# Fitting a nanobody to a helix-turn-helix protein

How does a binder cover a patch of aromatic rings and small aliphatic groups while also satisfying the charges and bare backbone around it? That is the problem posed by this site on a helix-turn-helix DNA binding domain protein, where a phenylalanine and a tryptophan lie near basic side chains and an alanine-rich tail. All the structures and binding outcomes described here are computed, and none has been measured.

Target sequence: MPTMTAVATNSPLPTHAKKLTAGQVAELFGVRVETVRRWADAGKIPCTRTLGGDRRFDPAMVQRILHEAAAA

Starting nanobody (VHH): EVQLVESGGGLVQPGGSLTLSCAASGSTEAILRMAWYRQAPGKKRELVAGILINGVTRYADSVKGRFTISRDNAKNSVYLQMNSLRAEDTAVYYCAVQDVGRTRPNHWGQGTLVTVSS

Modelled complex:
């Protein structure tokens, strides 16, 4: 469990990458964006929602899914 | 639930070729990876080749250059072209599916026997 200590700046806590949209995830998996939305709605891939209701995906989680599927 | 139907196994001479086919039906919308595994008598089941929905492939070292995996996403089907077959390729070959969100295959076919013998 890493300690998420803020860097002494005005910026929020460091992140490794910005969250991905469903469209960006779709590009990584090579699928239509509606497929990613169906996966998210079915609970197959975790996401969060913005205040406007848009889905956001953690890039590290997405890369882990792709790497684990390739390694299996 | 997903049903997998394999075909194409049989008896072939060394140096010969076979094509295995597997069609997935049922709840196929979550399929991320389709793959072929094999199990020879007295050996553990091993991955032969896998293909992700985006077309990225992986092969066991023992089959590289001889086997080619492909998939038709519209038909939810996966194929294994096996060339330059050797006696050590003799095994039951299993089609396997891994849904998104899983860490290993969660649907398996019944298997199709491939025998490579003079």

Numbering runs sequentially along each chain, not by an antibody scheme. In the starting model, the binder's CDR1 reaches from target Trp39 and Lys44 across Phe29 to the tail at Ala69 and Ala72. CDR2 meets the tail and the target's Leu28 to Val31 segment, while CDR3 rests against target Trp39 and Lys44. Each variant is made from, and compared with, the best design so far, called the parent. Mutations are always in the binder.

## 1. Glu29Asp/Gln98Met

The calculation strongly favors Glu29Asp/Gln98Met, which becomes the parent. In CDR1, the shorter Asp29 keeps the backbone hydrogen bond to target Trp39. In CDR3, Gln98 only grazes target Ala69 and Ala72, whereas Met98 packs against Ala69. A flexible nonpolar chain plausibly suits an alanine surface better than an amide does, though the gain cannot be assigned to either mutation alone.

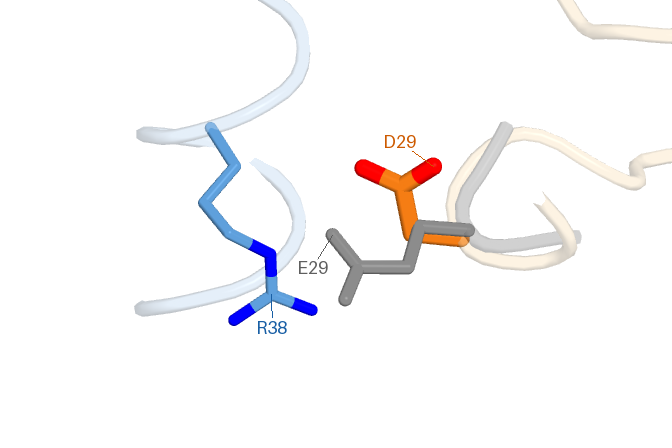
Glu29Asp beside target Arg38, with the old side chain in gray, the new one in orange and the target in blue. Here and below, any dashes link polar atoms that lie close in one sampled model; only those that persist from model to model count as bonds in the text.

## 2. Arg33Ile

Arg33Ile ranks far lower than the parent and is dropped. Arg33, in CDR1, hydrogen-bonds to the backbone of target Ala69 and Ala72 and lies against Ala72. With isoleucine, the model finds no reliable binding arrangement. Carbonyls at the end of a helix lack their usual partners, and a short, branched hydrocarbon cannot donate to them, which probably explains the loss.

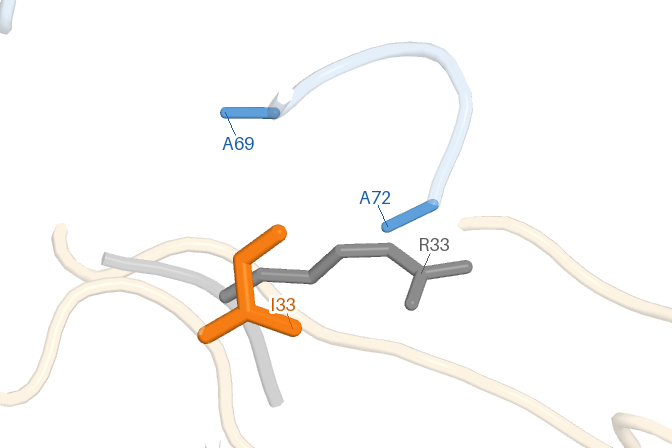
Arg33Ile with target Ala69 and Ala72.

## 3. Ala30Val/Asn54Gly/Thr103Ile

With Ala30Val/Asn54Gly/Thr103Ile the modelled interaction gets much weaker, so the parent stays. In the parent, Ala30 of CDR1 sits against target Lys44, Asn54 of CDR2 bonds to the backbone of target Leu28 and touches Phe29, and Thr103 of CDR3 skims target Glu68 and Ala72. The variant cannot be placed with confidence. Losing the asparagine amide or crowding position 30 could each be responsible.

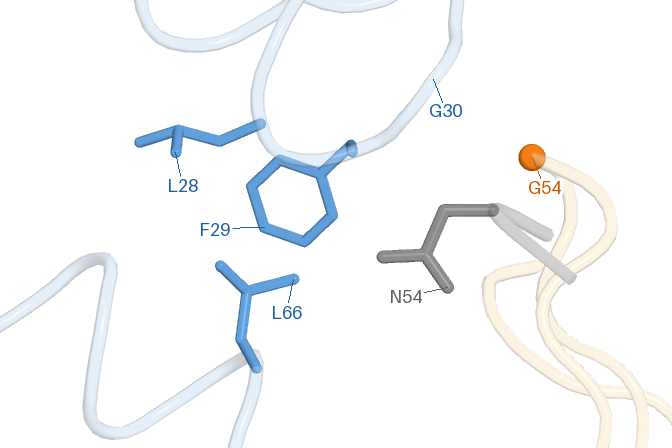
Asn54Gly with target Leu28, Phe29, Gly30 and Leu66.

## 4. Ala30Met/Arg33Lys

The CDR1 pair Ala30Met/Arg33Lys is predicted to be harmless, but it ranks about level with the parent and is not kept. Met30 lies on target Trp39, where the alanine contacts Lys44. Lys33 gives up the packing on target Ala72 yet still bonds to the backbone of Ala69 and Ala72. Set beside the isoleucine result, this suggests that a long, positively charged donor matters more than the guanidinium group itself.

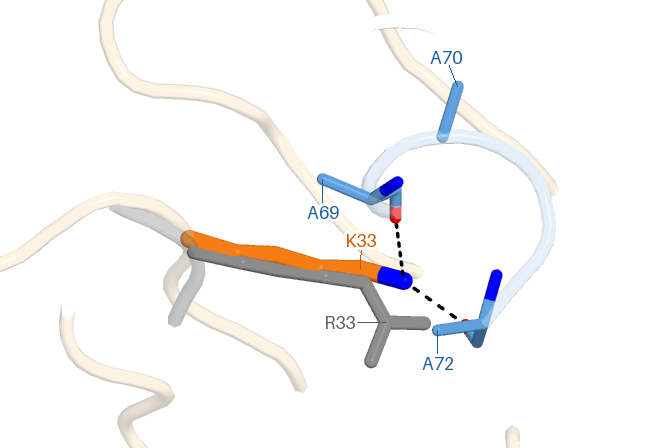
Arg33Lys with target Ala69, Ala70 and Ala72.

## 5. Ile53Gly/Arg58Lys/Gly101Ser

Ile53Gly/Arg58Lys/Gly101Ser ranks higher, and all three mutations are carried forward. In CDR2, Gly53 loses the isoleucine's contact with target Val31 and only brushes Phe29 and Gly30, while neighboring binder Asn54 gains a main-chain hydrogen bond with target Phe29. Lys58 behaves like the arginine, bonding to the backbone of target Ala71 and packing against it. In CDR3, Ser101 settles against target Lys44, which glycine hardly reaches. The net gain need not mean that each change helps.

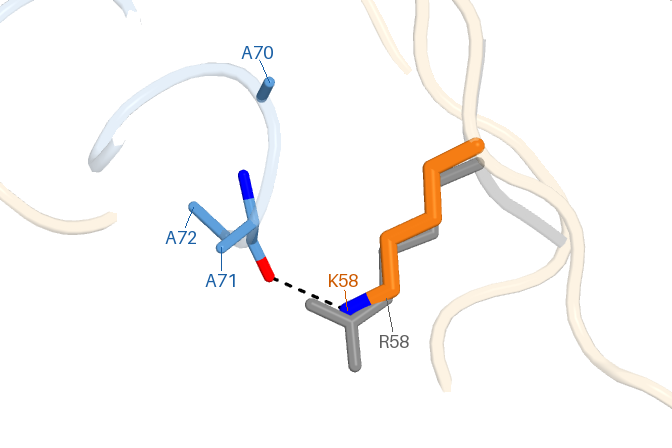
Arg58Lys with target Ala70, Ala71 and Ala72.

## 6. Asn54Phe

Asn54Phe is predicted to destabilize the complex severely and is discarded. The asparagine's hydrogen bonds to the backbone of target Leu28 and Phe29 give way to a main-chain bond with target Gly30. Packing shifts elsewhere too: binder Leu52 leaves target Ala69 and Ala70, while binder Leu32, Arg33 and Lys58 pick up target Trp39, Ala69 and Ala70, respectively. The phenyl ring cannot replace the amide as a donor, and the new contacts apparently do not compensate.

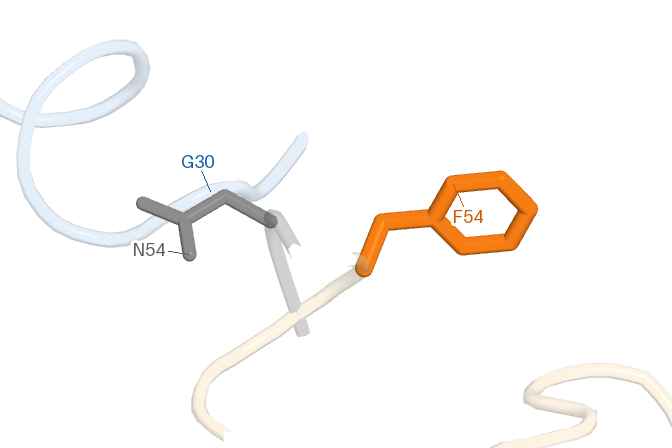
Asn54Phe near target Gly30, with the old binder superposed on the new pose.

## 7. Arg33Leu/Leu52Thr/Ser101Pro

Arg33Leu/Leu52Thr/Ser101Pro is heavily disfavored by the calculation, and the parent stands. The nanobody docks differently, with Leu33 making no lasting contact in place of the arginine's bonds to the tail. In CDR2, Leu52 covers target Ala69 and Ala70, but Thr52 instead bonds to the backbone of target Leu28 and touches Leu66. Position 101 moves from target Lys44 to Trp39 and Ile45. These contacts probably reflect the changed pose more than any local preference.

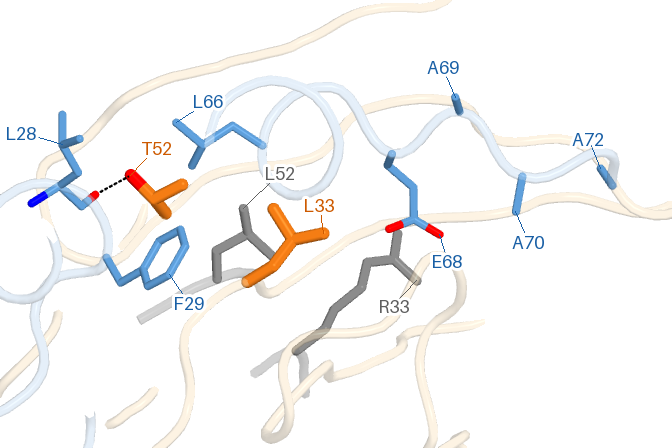
Leu52Thr and Arg33Leu with target Leu28, Phe29, Leu66, Glu68, Ala69, Ala70 and Ala72.

## 8. Arg33Ser/Val100Ile

Combining Arg33Ser/Val100Ile gives a variant that ranks far lower and is set aside. No convincing complex emerges. Serine can donate a hydrogen bond, but it is probably too short to reach the backbone of target Ala69 and Ala72 as arginine does. Val100 of CDR3 rests on target Trp39 and Lys44 in the parent, and the effect of enlarging it cannot be separated from the change at position 33.

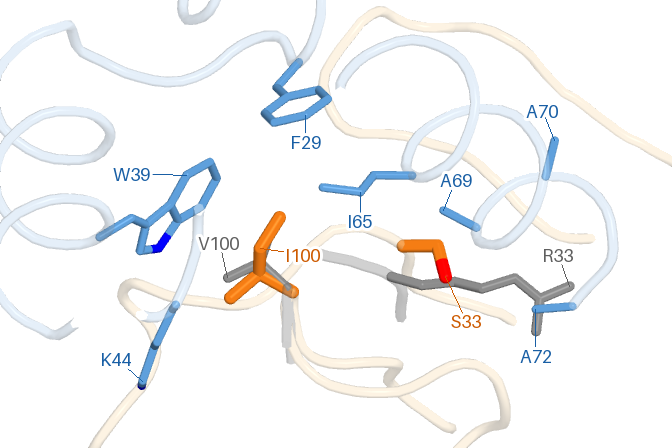
Val100Ile and Arg33Ser with target Phe29, Trp39, Lys44, Ile65, Ala69, Ala70 and Ala72.

## 9. Leu32Trp/Val100Leu

Leu32Trp/Val100Leu is predicted to be very harmful, so neither mutation is kept. In the parent, Leu32 of CDR1 fits against target Phe29 and Ala69, and binder Val100 against target Trp39 and Lys44. Both replacements are hydrophobic but larger. Overfilling the patch is a reasonable guess, although the variant yields no dependable structure in which to check it.

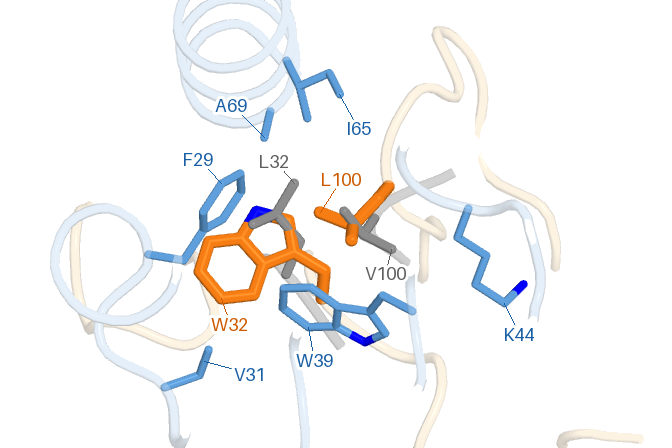
Val100Leu and Leu32Trp with target Phe29, Val31, Trp39, Lys44, Ile65 and Ala69.

## 10. Asp29Asn/Ala30Val

After Asp29Asn/Ala30Val, the modelled interaction is much weaker, and the parent is retained. In this parent, Asp29 forms a salt bridge with target Arg38 as well as its backbone bond to Trp39. Neutral Asn29 makes neither and only skims target Thr35 and Arg38. Val30, despite its size, loses the alanine's close fit to target Lys44, merely grazing it and Trp39. Lost charge, awkward branching or both may loosen this end of CDR1.

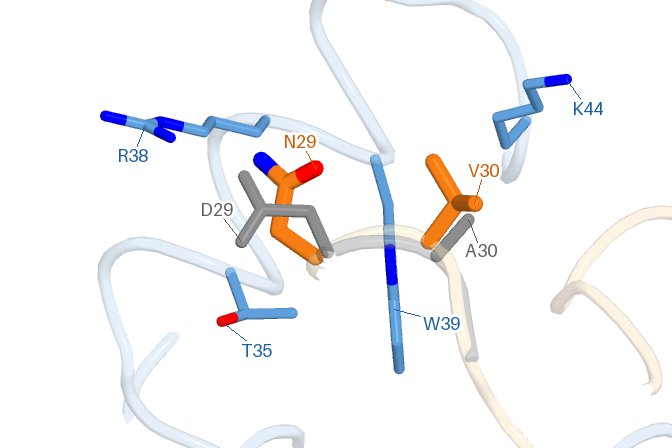
Asp29Asn and Ala30Val with target Thr35, Arg38, Trp39 and Lys44.

## 11. Arg33Met

Arg33Met ranks far below the parent and goes no further. The model cannot settle on a bound position for it. Methionine preserves much of arginine's length and flexibility, but has no charge and no donor for the backbone of target Ala69 and Ala72. As a single mutation, it supports the inference that reach alone is insufficient here.

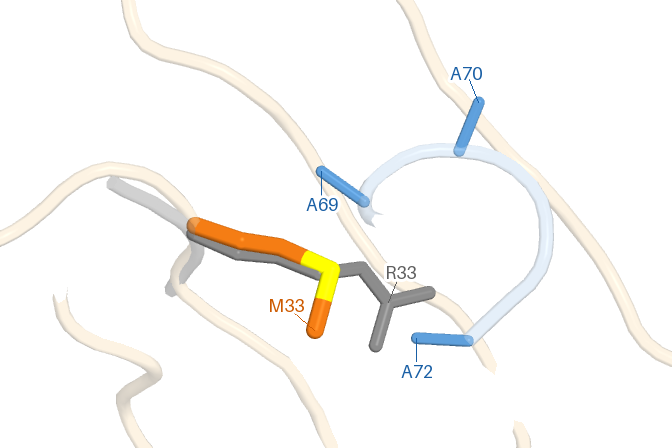
Arg33Met with target Ala69, Ala70 and Ala72.

## 12. Gly53Ile/Ser101Gly/Thr103Arg

Gly53Ile/Ser101Gly/Thr103Arg leaves the ranking essentially unchanged, so the parent remains. Ile53 recovers its contact with target Val31, while Gly101 gives up most of the serine's contact with target Lys44. Arg103 forms a salt bridge with target Glu68, which threonine scarcely meets. Gains and losses may cancel, and an ion pair at an interface's edge often adds little because water competes for both charges.

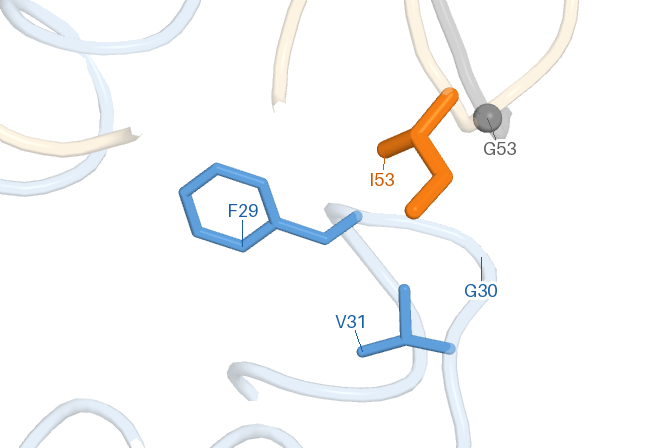
Gly53Ile with target Phe29, Gly30 and Val31.

## 13. Gly53Ile

On its own, Gly53Ile is predicted to be helpful, and this variant becomes the parent. Where glycine only brushes target Phe29 and Gly30, isoleucine gives target Val31 a hydrophobic partner. CDR3 adjusts as well: binder Asp99 gains a salt bridge with target Lys44, and Val100 trades that lysine for target Phe29. Binder Asn54 loses its main-chain bond with target Phe29, and binder Met98 its packing on target Ala72.

In hindsight, variant 5 probably improves despite its glycine, through Lys58, Ser101 or both. Likewise, the other mutations in variant 12 together seem to offset the isoleucine's benefit.

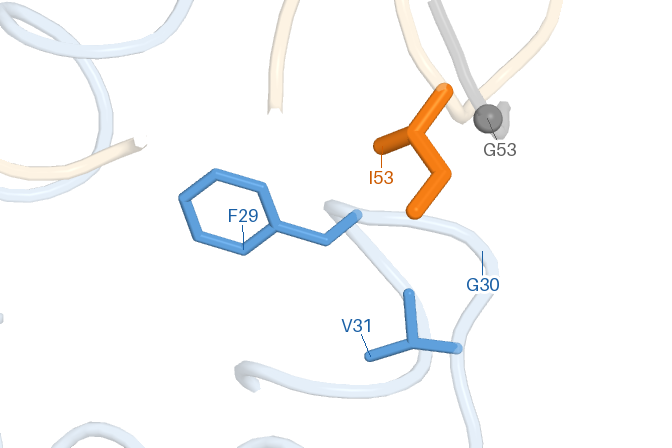
Gly53Ile as a single mutation, with target Phe29, Gly30 and Val31.

## 14. Leu32Tyr/Ser101Gly

Leu32Tyr/Ser101Gly is strongly disfavored by the calculation and is not adopted. Tyr32 keeps the leucine's contacts with target Phe29 and Ala69 and adds Trp39. Gly101 only grazes target Lys44 and Ile65, while binder Val100 returns to that lysine. Elsewhere, binder Arg33 and Asn54 lose their bonds to the backbone of target Ala69 and Leu28, respectively, and binder Leu52 leaves target Ala70. The larger ring may gain its packing by displacing other parts of the interface.

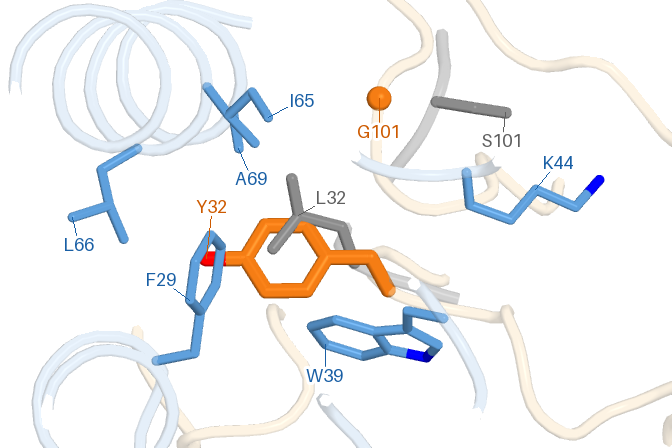
Leu32Tyr and Ser101Gly with target Phe29, Trp39, Lys44, Ile65, Leu66 and Ala69.

## 15. Ala30Gly/Leu32Tyr/Ile53Gly

For Ala30Gly/Leu32Tyr/Ile53Gly, the prediction is a much less stable complex, and the parent stays. Tyr32 extends the leucine's packing to target Trp39 and Leu66 and bonds to the backbone of Phe29. Binder Met98 and Val100 also pick up target Ala72 and Lys44, respectively. Against that, the glycines surrender close contact with target Lys44 and Val31, binder Lys58 stops packing on target Ala71, and binder Arg33 again loses its bond to target Ala69. That recurring loss hints that tyrosine disturbs the hold on the tail, though it is never tested alone.

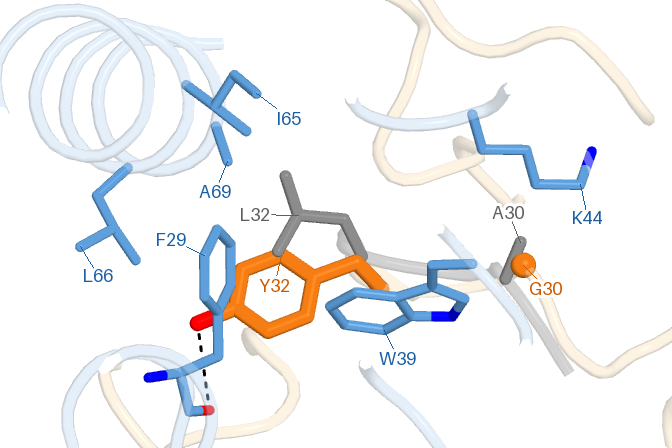
Leu32Tyr and Ala30Gly with target Phe29, Trp39, Lys44, Ile65, Leu66 and Ala69.

## 16. Asn54Trp/Val100Ala

Asn54Trp/Val100Ala ranks far lower and is dropped. There is no trustworthy pose to inspect, but the parent suggests possible causes. A bulky indole replaces the small amide that bonds to the backbone of target Leu28, and alanine offers less surface than valine to target Phe29, Trp39 and Ile45.

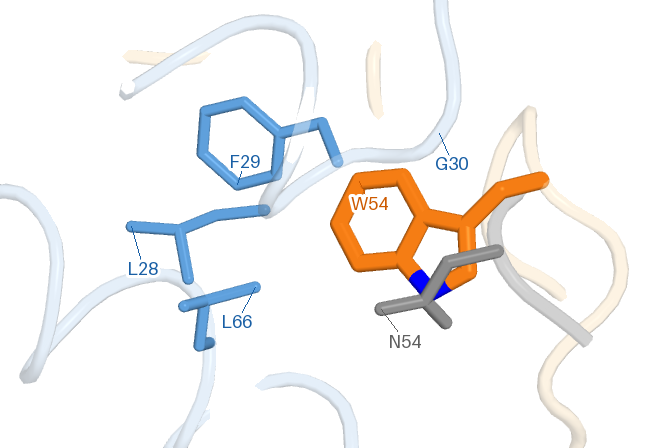
Asn54Trp with target Leu28, Phe29, Gly30 and Leu66.

## The resulting design

The best design overall is variant 13, which carries Glu29Asp/Arg58Lys/Gln98Met/Gly101Ser relative to the start. It ranks far higher than the starting nanobody, and its interface is predicted with moderate confidence.

Final sequence: EVQLVESGGGLVQPGGSLTLSCAASGSTDAILRMAWYRQAPGKKRELVAGILINGVTKYADSVKGRFTISRDNAKNSVYLQMNSLRAEDTAVYYCAVMDVSRTRPNHWGQGTLVTVSS

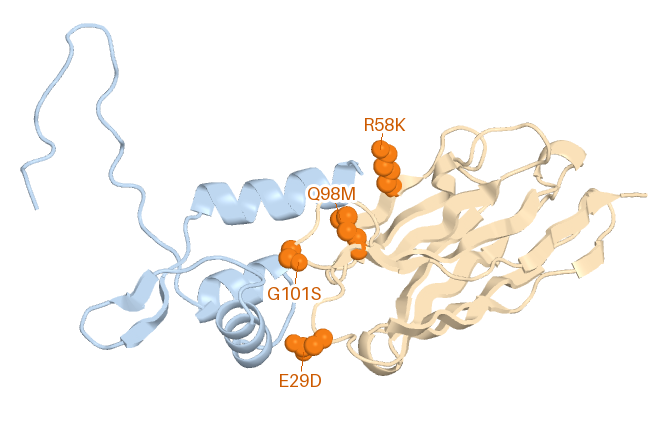
The whole final complex, with the target in pale blue, the binder in pale orange and the side chains that differ from the start as orange spheres.

## What this target wants from a binder

The predictions favor side chains that donate hydrogen bonds to the target's exposed backbone. Binder position 33 needs a long, basic donor for target Ala69 and Ala72: arginine serves and lysine appears tolerated, whereas every variant with a hydrophobic or short residue there ranks far lower. Position 54 favors asparagine for target Leu28, and either lysine or arginine at 58 reaches target Ala71.

For the nonpolar surface, the models favor moderately sized side chains: Leu32 on target Phe29 and Ala69, Leu52 and Met98 on the alanine tail, Ile53 on target Val31, and Val100 among target Phe29, Trp39 and Ile45. Of these, only Ile53 is tested in isolation. At the basic edge, the best design pairs Asp29 and Asp99 with target Arg38 and Lys44, respectively, and sets the small Ala30 and Ser101 against that lysine.

The calculations argue against aromatic residues at binder positions 32 and 54 and, on evidence from combined mutations only, against valine at 30, a neutral residue at 29 or resizing Val100. Extra packing is not predicted to pay when it comes at the cost of the side-chain hydrogen bonds to the target's backbone.